# Side-chain replacements in a nanobody against a DUF2283 protein

The surface this nanobody covers is a stretch of β-strands and adjoining loops, where acidic side chains lie among nonpolar ones. It belongs to a DUF2283 domain-containing protein from the Asgard group. All structures and binding outcomes here are predicted, and none is measured.

Target sequence: MNISYDRVADALYIKFSNENIAESDEISDGIILDYNKDGKIIGIEILNYSKRNIDLNKLIMLHEEEIVAEVAVCR

Starting nanobody: QVQLQESGGGLVQAGGSLRLSCAASGQTDSINSMGWFRQAPGKEREFVALIRLVGGTTYYADSVQGRFTISRDNAETTVYLQMNSLKPEDTAVYYCAANTRPVLTNPDDADYWGQGTQVTVSS

Modelled complex:
């Protein structure tokens, strides 16, 4: 798992796989799931990250499916 | 190996418009975003606009928000930058960039660069 933050875009990206992104779906305002060709989630983008009160220290302790569930609640 | 070719630069009067194009060729399957950066003489290269190739989400620097529009051609790996209401401070060499990351505005981390196209806005 690789996590990066882009200050100018105010976007956090959580990368689970180096596979190519085949599809993307914005599941709520500013929360984007990236999928491989098989429909598996391979990345998550969180826009307006600085305004969401997401605790990055907690996210790094979670497994992939737990992270997806955690960010999906922000709908 | 990805090659980027910019076009559309030139001289324009303040208040005018230009449209830049950037065509990507080669092994583009791993490219997840493309965008534009610019560098004025004596300044560092700075972010202008970015588009995710899957899903089409766009990002803009505050200095160009509302004036510039980034878009893409779905049939080819080509992105465009429509620049409206141009100001003399927009004068720079504009560089196309392509990235394996879906979001990237730090020029130090960009994966591929074009050769640049000069945009000059006269007062």
């Amino acid at each position: 798992m690789n996590i990066s933050y882009d200050r100018v875009a105010d976007a956090l990206y959580i990368k689970f796989s180096n596979e190519n992104i085949a599809e993307s779906d914005e599941i709520s305002d500013g929360i984007i799931l990236d999928y491989n060709k098989d429909g598996k989630i391979i990345g998550i983008e969180i826009l307006n990250y600085s305004k969401r009160n997401i605790d990055l220290n907690k996210l790094i302790m979670l497994h992939e499916e737990e992270i997806v569930a955690e960010v999906a609640v922000c709908r | 190996q990805v090659q980027l070719q910019e076009s559309g630069g030139g001289l324009v009067q303040a208040g005018g418009s230009l449209r830049l194009s950037c065509a990507a060729s080669g092994q583009t399957d791993s490219i997840n975003s493309m965008g534009w950066f610019r560098q004025a003489p004596g300044k560092e290269r700075e972010f202008v606009a970015l588009i995710r190739l899957v899903g089409g989400t766009t990002y803009y620097a505050d200095s160009v928000q509302g004036r510039f529009t980034i878009s893409r051609d779905n049939a080819e790996t080509t992105v465009y930058l429509q620049m409206n209401s141009l100001k003399p401070e927009d004068t720079a060499v504009y560089y196309c960039a392509a990235n394996t990351r879906p979001v990237l505005t730090n020029p130090d981390d960009a994966d591929y660069w074009g050769q640049g196209t000069q945009v000059t806005v006269s007062s």

Residues are numbered sequentially along each chain, not by an antibody scheme.

At the start, CDR2 places R52 in salt bridges with target D34 and E45 and in a hydrogen bond with target S24, with V54, T57 and Y59 packing nearby. In CDR3, P102 rests on target Y13, V103 on target D6 and E45, and T105 hydrogen-bonds to target D6. N32 of CDR1 touches target I21, and framework F47 touches target V8. Each mutant is made from the template, the best design so far, and compared with it.

## T57R

Predicted affinity rises with T57R, and this mutant becomes the template. In CDR2, the threonine packs only against target I32. Arginine keeps that contact, reaches target L47 and forms a salt bridge with target E26. Its long aliphatic stem and charged tip probably suit a spot where nonpolar and acidic groups are neighbours.

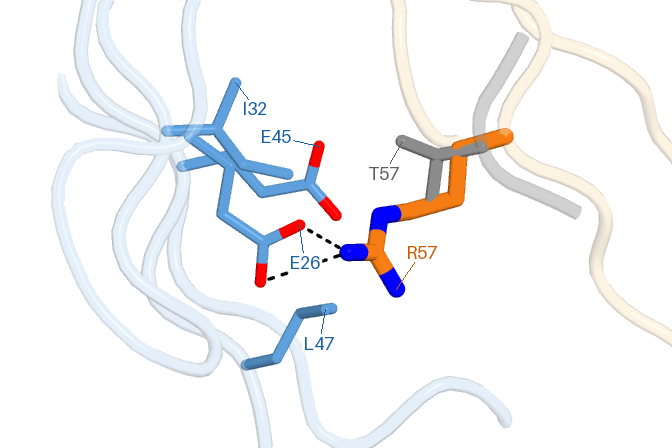
T57R near target E26, I32 and L47, with the old side chain gray, the new one orange and target residues blue. Dashes in these pictures mark polar contacts in a single prediction; the text counts only contacts that most of the models share.

## Y59K

Y59K is predicted to be strongly deleterious, so the template stays. The CDR2 tyrosine hydrogen-bonds to target E45, whereas the lysine mutant has no reliable bound arrangement to inspect. Lysine might seem a natural partner for glutamate, but it may be a poor substitute for a ring beside nonpolar target A9 and L47.

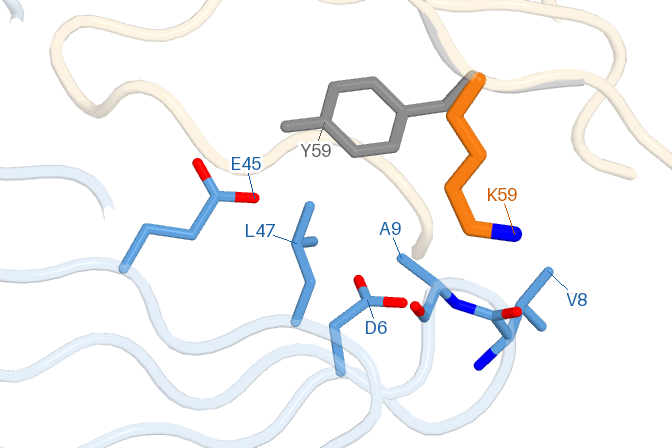
Y59K laid onto the earlier design's pose, with target A9, E45 and L47.

## V54F

The V54F mutant ranks better and is carried forward. At this CDR2 position, valine touches target I21 and E23, while phenylalanine lies against I21 and A22, plausibly offering them a broader nonpolar face. Its neighbours adjust too: binder R52 and Y59 pick up target I32 and L47 respectively, and R57 trades I32 for a salt bridge with target D29.

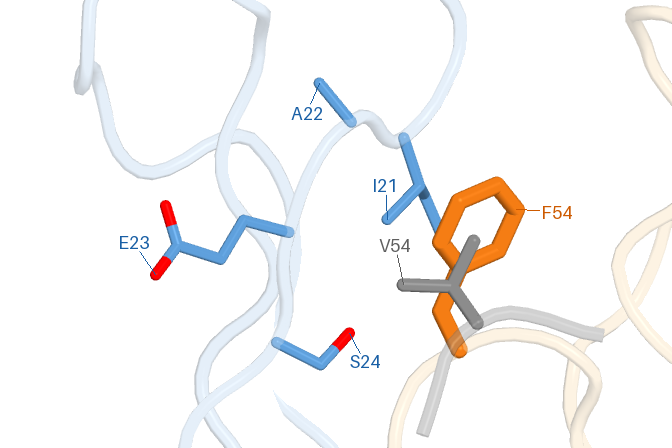
V54F beside target I21, A22, E23 and S24.

## D29P and V103T

Together, D29P and V103T improve predicted binding, and both enter the template. Binder position 29, in CDR1, only grazes target N20 before and after. In CDR3, valine packs against target D6, A11 and E45; threonine, similar in shape but bearing a hydroxyl, keeps A11 and hydrogen-bonds to E45. Binder Y59 meanwhile loses its hydrogen bond to E45 and its contact with target L47. The threonine's new bond is an attractive explanation, but neither replacement is tested alone.

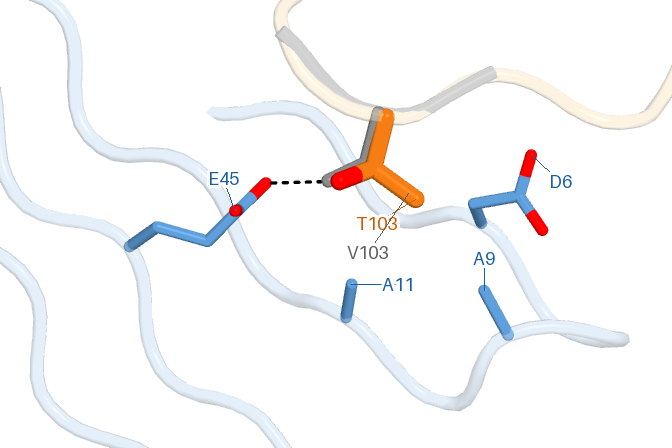
V103T among target D6, A9, A11 and E45.

## P29Q

With P29Q, predicted affinity falls, and proline is retained. Either residue merely brushes target N20, and binder Y59 actually regains target L47, so the contacts do not explain the drop. Proline may help by restraining CDR1, though that is conjecture.

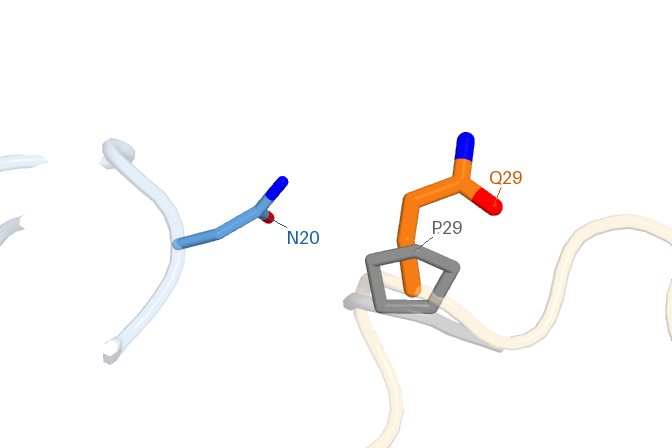
P29Q next to target N20.

## F54L

F54L ranks worse and is set aside. Leucine still touches target I21 but exchanges A22 for E23, much like the earlier valine. Hydrophobicity alone seems insufficient here, and the flat aromatic ring may fit the I21–A22 surface more closely.

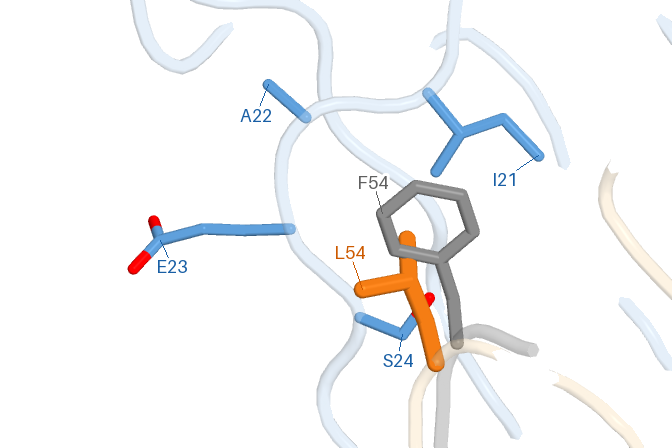
F54L with target I21, A22, E23 and S24.

## P29H and R57N

Predicted binding is sharply reduced by P29H with R57N, and neither is kept. Histidine, like proline, hardly meets target N20. The short, neutral asparagine gives up the arginine's salt bridges to target E26 and D29 and its packing on L47, and only skims E26 and I32. That loss is the likelier cause, although the two replacements are not separated.

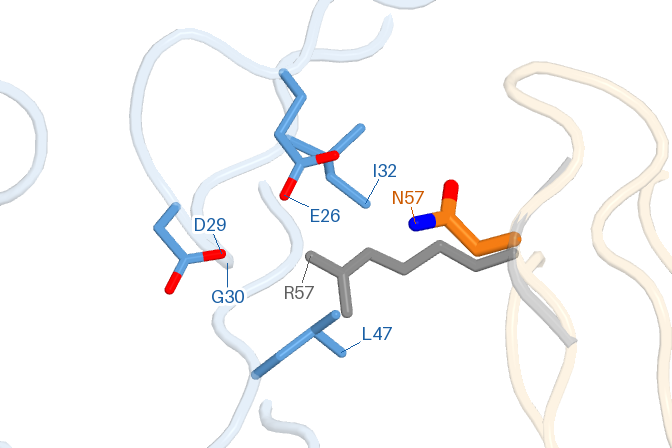
R57N near target E26, D29, I32 and L47.

## S30Q

The CDR1 replacement S30Q is predicted to be harmful, leaving the template as it is. Serine scarcely reaches target N20, whereas glutamine packs against it and hydrogen-bonds to the backbone of target I21. Binder Y59 also recovers target E45 and L47, but T103 comes away from target A11. Added contacts need not mean a better design: perhaps the longer side chain disturbs how CDR3 sits.

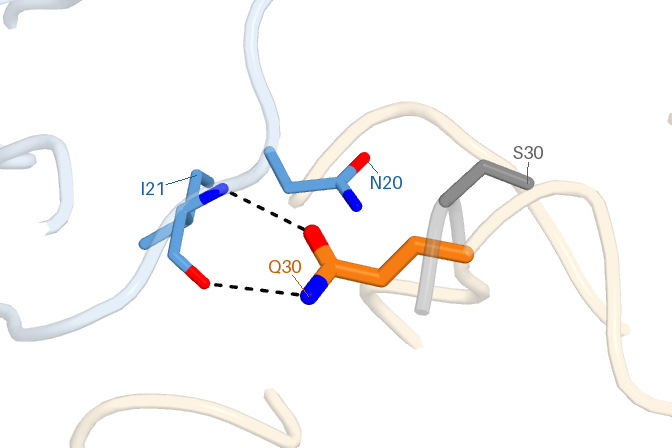
S30Q alongside target N20 and I21.

## R101P and T103F

The pair R101P and T103F ranks far worse and is dropped. In the template's CDR3, R101 lightly touches target S4, Y5 and D6, while T103 packs on target A11 and bonds to E45. The mutant cannot be placed on the target with confidence. Proline could distort the loop, or phenylalanine could overfill the threonine's space while removing its hydroxyl.

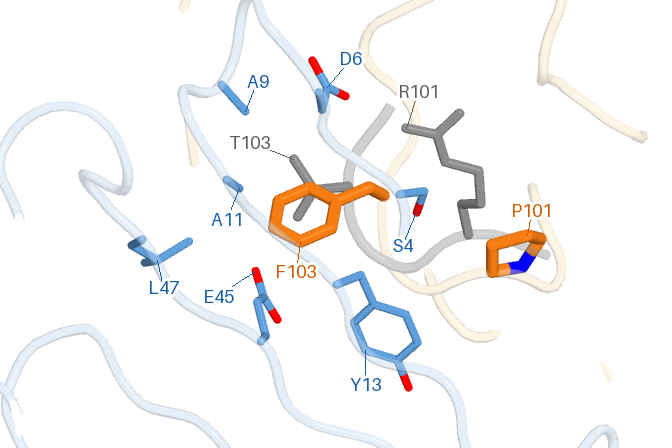
R101P and T103F, with target S4, D6, A11 and E45.

## N32G and T103V

Predicted affinity falls when N32G is combined with T103V, so the template holds. Glycine loses the asparagine's packing against target I21 and finds no lasting partner. Valine touches target D6 and E45 but lacks the threonine's hydrogen bond and its contact with A11. Binder Y59 again engages target E45 and L47, which does not make up the difference. Either replacement could be responsible.

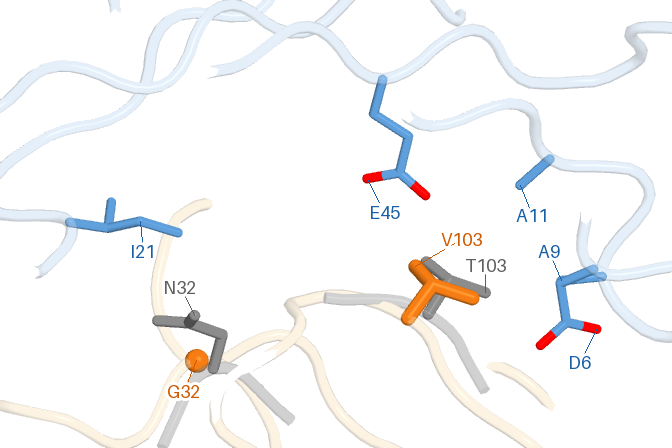
N32G and T103V, with target I21, D6, A11 and E45.

## Y59F and L104S

Y59F with L104S is predicted to be beneficial, and the pair joins the template. By now the tyrosine sits only loosely against target A9, E45 and L47. Phenylalanine packs on A9 and L47, and framework F47 regains target V8. With binder T103 bonding to E45, the tyrosine hydroxyl may be dispensable, leaving a plain ring to settle on the nonpolar patch. CDR3 position 104 is marginal to target D6 as either leucine or serine, but its share of the gain is unknown.

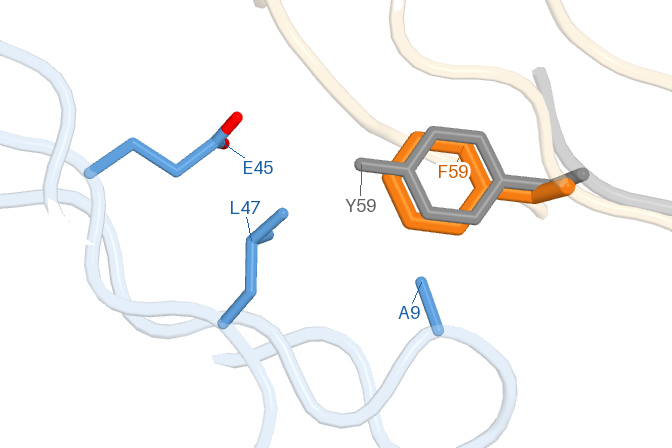
Y59F against target A9, E45 and L47.

## P29Q on the F59/S104 template

This time P29Q leaves predicted binding essentially unchanged, and proline stays. Both side chains again barely reach target N20. Given the earlier drop, any advantage of proline appears small or dependent on the rest of the binder.

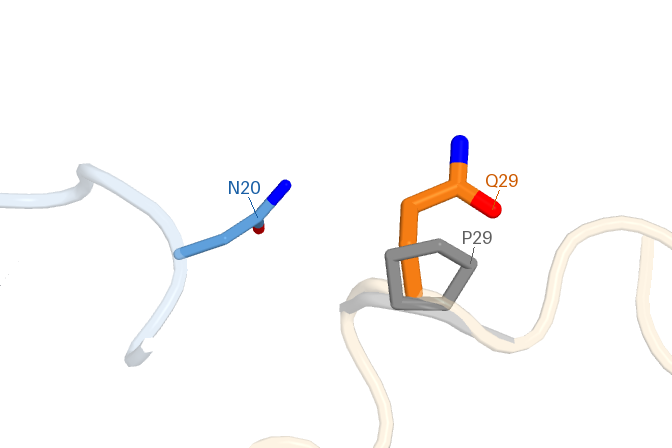
P29Q beside target N20.

## R52G and G55L

R52G and G55L together are predicted to be very harmful and are not adopted. Glycine forfeits the arginine's salt bridges to target D34 and E45, its hydrogen bond to S24 and its packing on I32. Leucine, replacing a glycine that just skirts S24, packs on S24 and I32. Binder F54 and P102 add contacts, but T103 loses its bond to E45. New packing apparently cannot replace the polar network, though leucine may also strain a CDR2 turn that favors glycine.

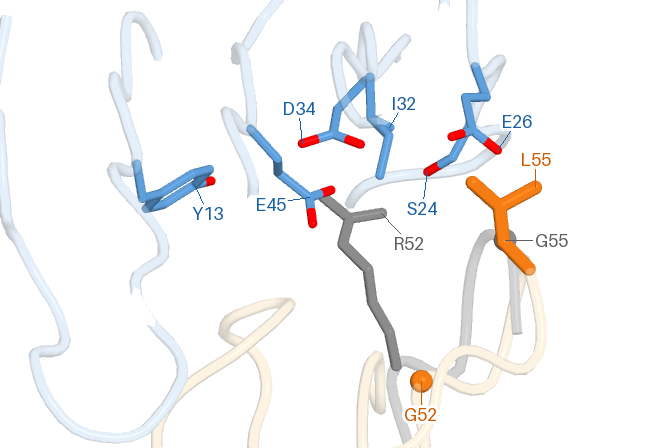
R52G and G55L, with target S24, I32, D34 and E45.

## F54L and P102T

Combining F54L with P102T lowers predicted affinity steeply, and the template is kept. The nanobody shifts on the target, taking position 54 from target I21 and A22 to S24, D25 and I32. Threonine still packs on target Y13, as proline does, and binder T103 gains a backbone hydrogen bond with target E45. However, binder N32 leaves I21, and R52 loses its salt bridge with target D34. F54L alone ranks worse on an earlier template, and losing proline's rigidity may add to the cost.

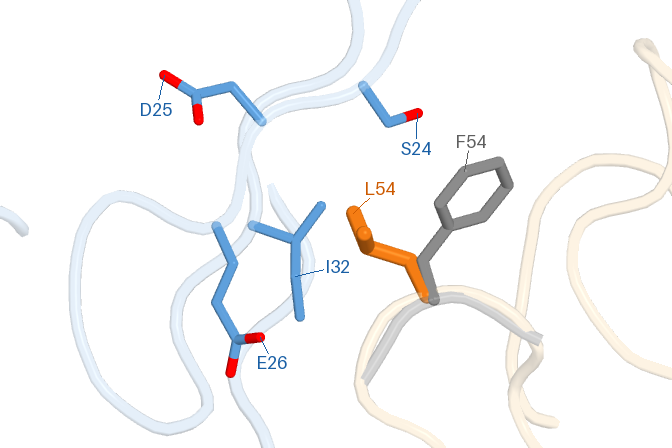
F54L with the old binder laid onto the new pose, near target S24, D25 and I32.

## F54G and T103P

The mutant carrying F54G and T103P ranks much worse and is discarded. No dependable complex emerges, so only the template's contacts offer clues. Glycine removes the ring that covers target I21 and A22. Proline removes the hydroxyl available to target E45 and constrains the CDR3 backbone. Weakening both loops at once may be too much.

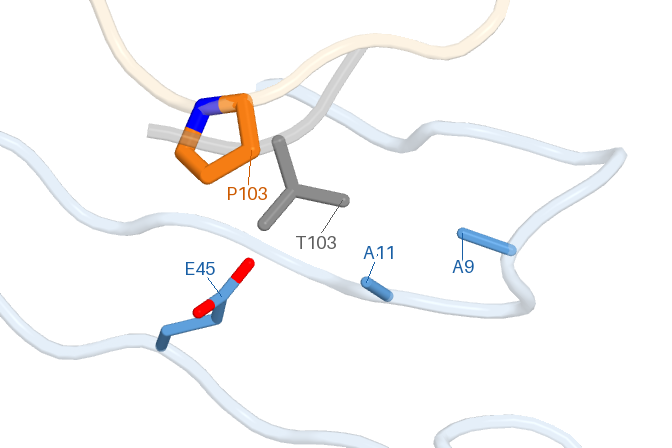
T103P near target A9, A11 and E45.

## F54L and T103R

Predicted binding is greatly reduced with F54L and T103R, and neither goes forward. Again the model gives no trustworthy placement. Arginine could in principle pair with target E45, but may be too large for the space threonine occupies beside target A11. Because leucine also replaces the ring on target I21 and A22, arginine's own effect is uncertain.

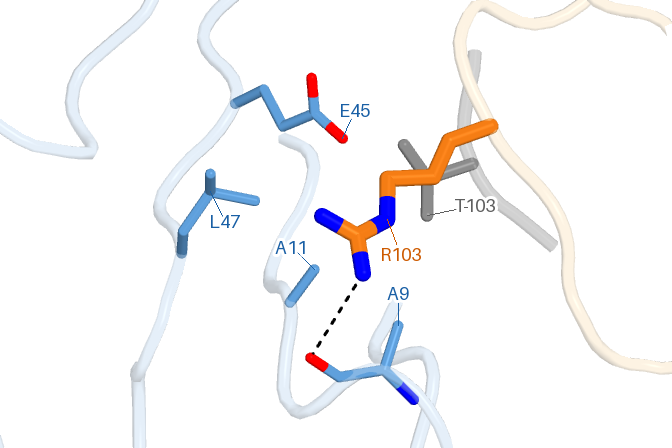
T103R among target A9, A11, E45 and L47.

## R57T and S104P

R57T plus S104P is predicted to be highly deleterious, so the template stands. Threonine loses the salt bridges to target E26 and D29 and makes only glancing contact with I32 and L47. Position 104 stays at the fringe of target D6, though proline might bend CDR3 unfavorably. The result agrees with the earlier gain from T57R alone.

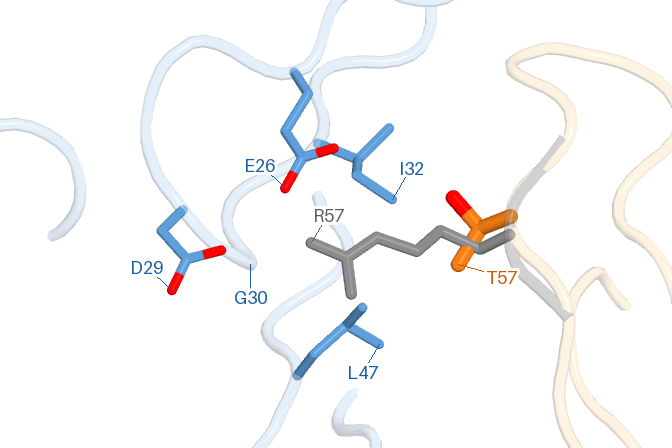
R57T near target E26, D29, I32 and L47.

## The resulting design

The best design carries D29P, V54F, T57R, Y59F, V103T and L104S. It ranks far better than the start, and its interface is predicted with confidence.

Final nanobody: QVQLQESGGGLVQAGGSLRLSCAASGQTPSINSMGWFRQAPGKEREFVALIRLFGGRTFYADSVQGRFTISRDNAETTVYLQMNSLKPEDTAVYYCAANTRPTSTNPDDADYWGQGTQVTVSS

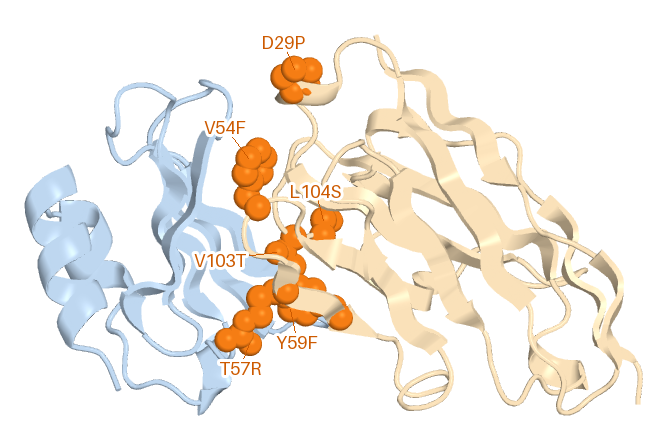
The final complex, with the target pale blue, the binder pale orange and side chains that differ from the start as orange spheres.

## What this target wants

The predictions favor long, positively charged side chains in CDR2 facing the target's acids: R52 at target D34 and E45, and R57 at target E26 and D29. They also favor aromatic rings on the nonpolar patches, with F54 on target I21 and A22, and F59 on target A9 and L47. The preferences at 54 and 57 rest on single replacements and are the best supported.

In CDR3, a small hydroxyl-bearing residue at 103 appears to suit target A11 and E45, although it is only ever changed alongside another position. Binder R101 hydrogen-bonds to target S4 and T105 to target D6, while P102, N32 and F47 pack on target Y13, I21 and V8 respectively. Binder positions 29 and 104 have little direct role.

The predictions disfavor shortening either CDR2 arginine, putting an aliphatic residue at 54, lysine at 59 or glutamine at 30. Mutants with a bulky residue or proline at 103 also fare badly. Extra charge or extra contact is predicted to help only where the side chain fits without unsettling the interactions already in place.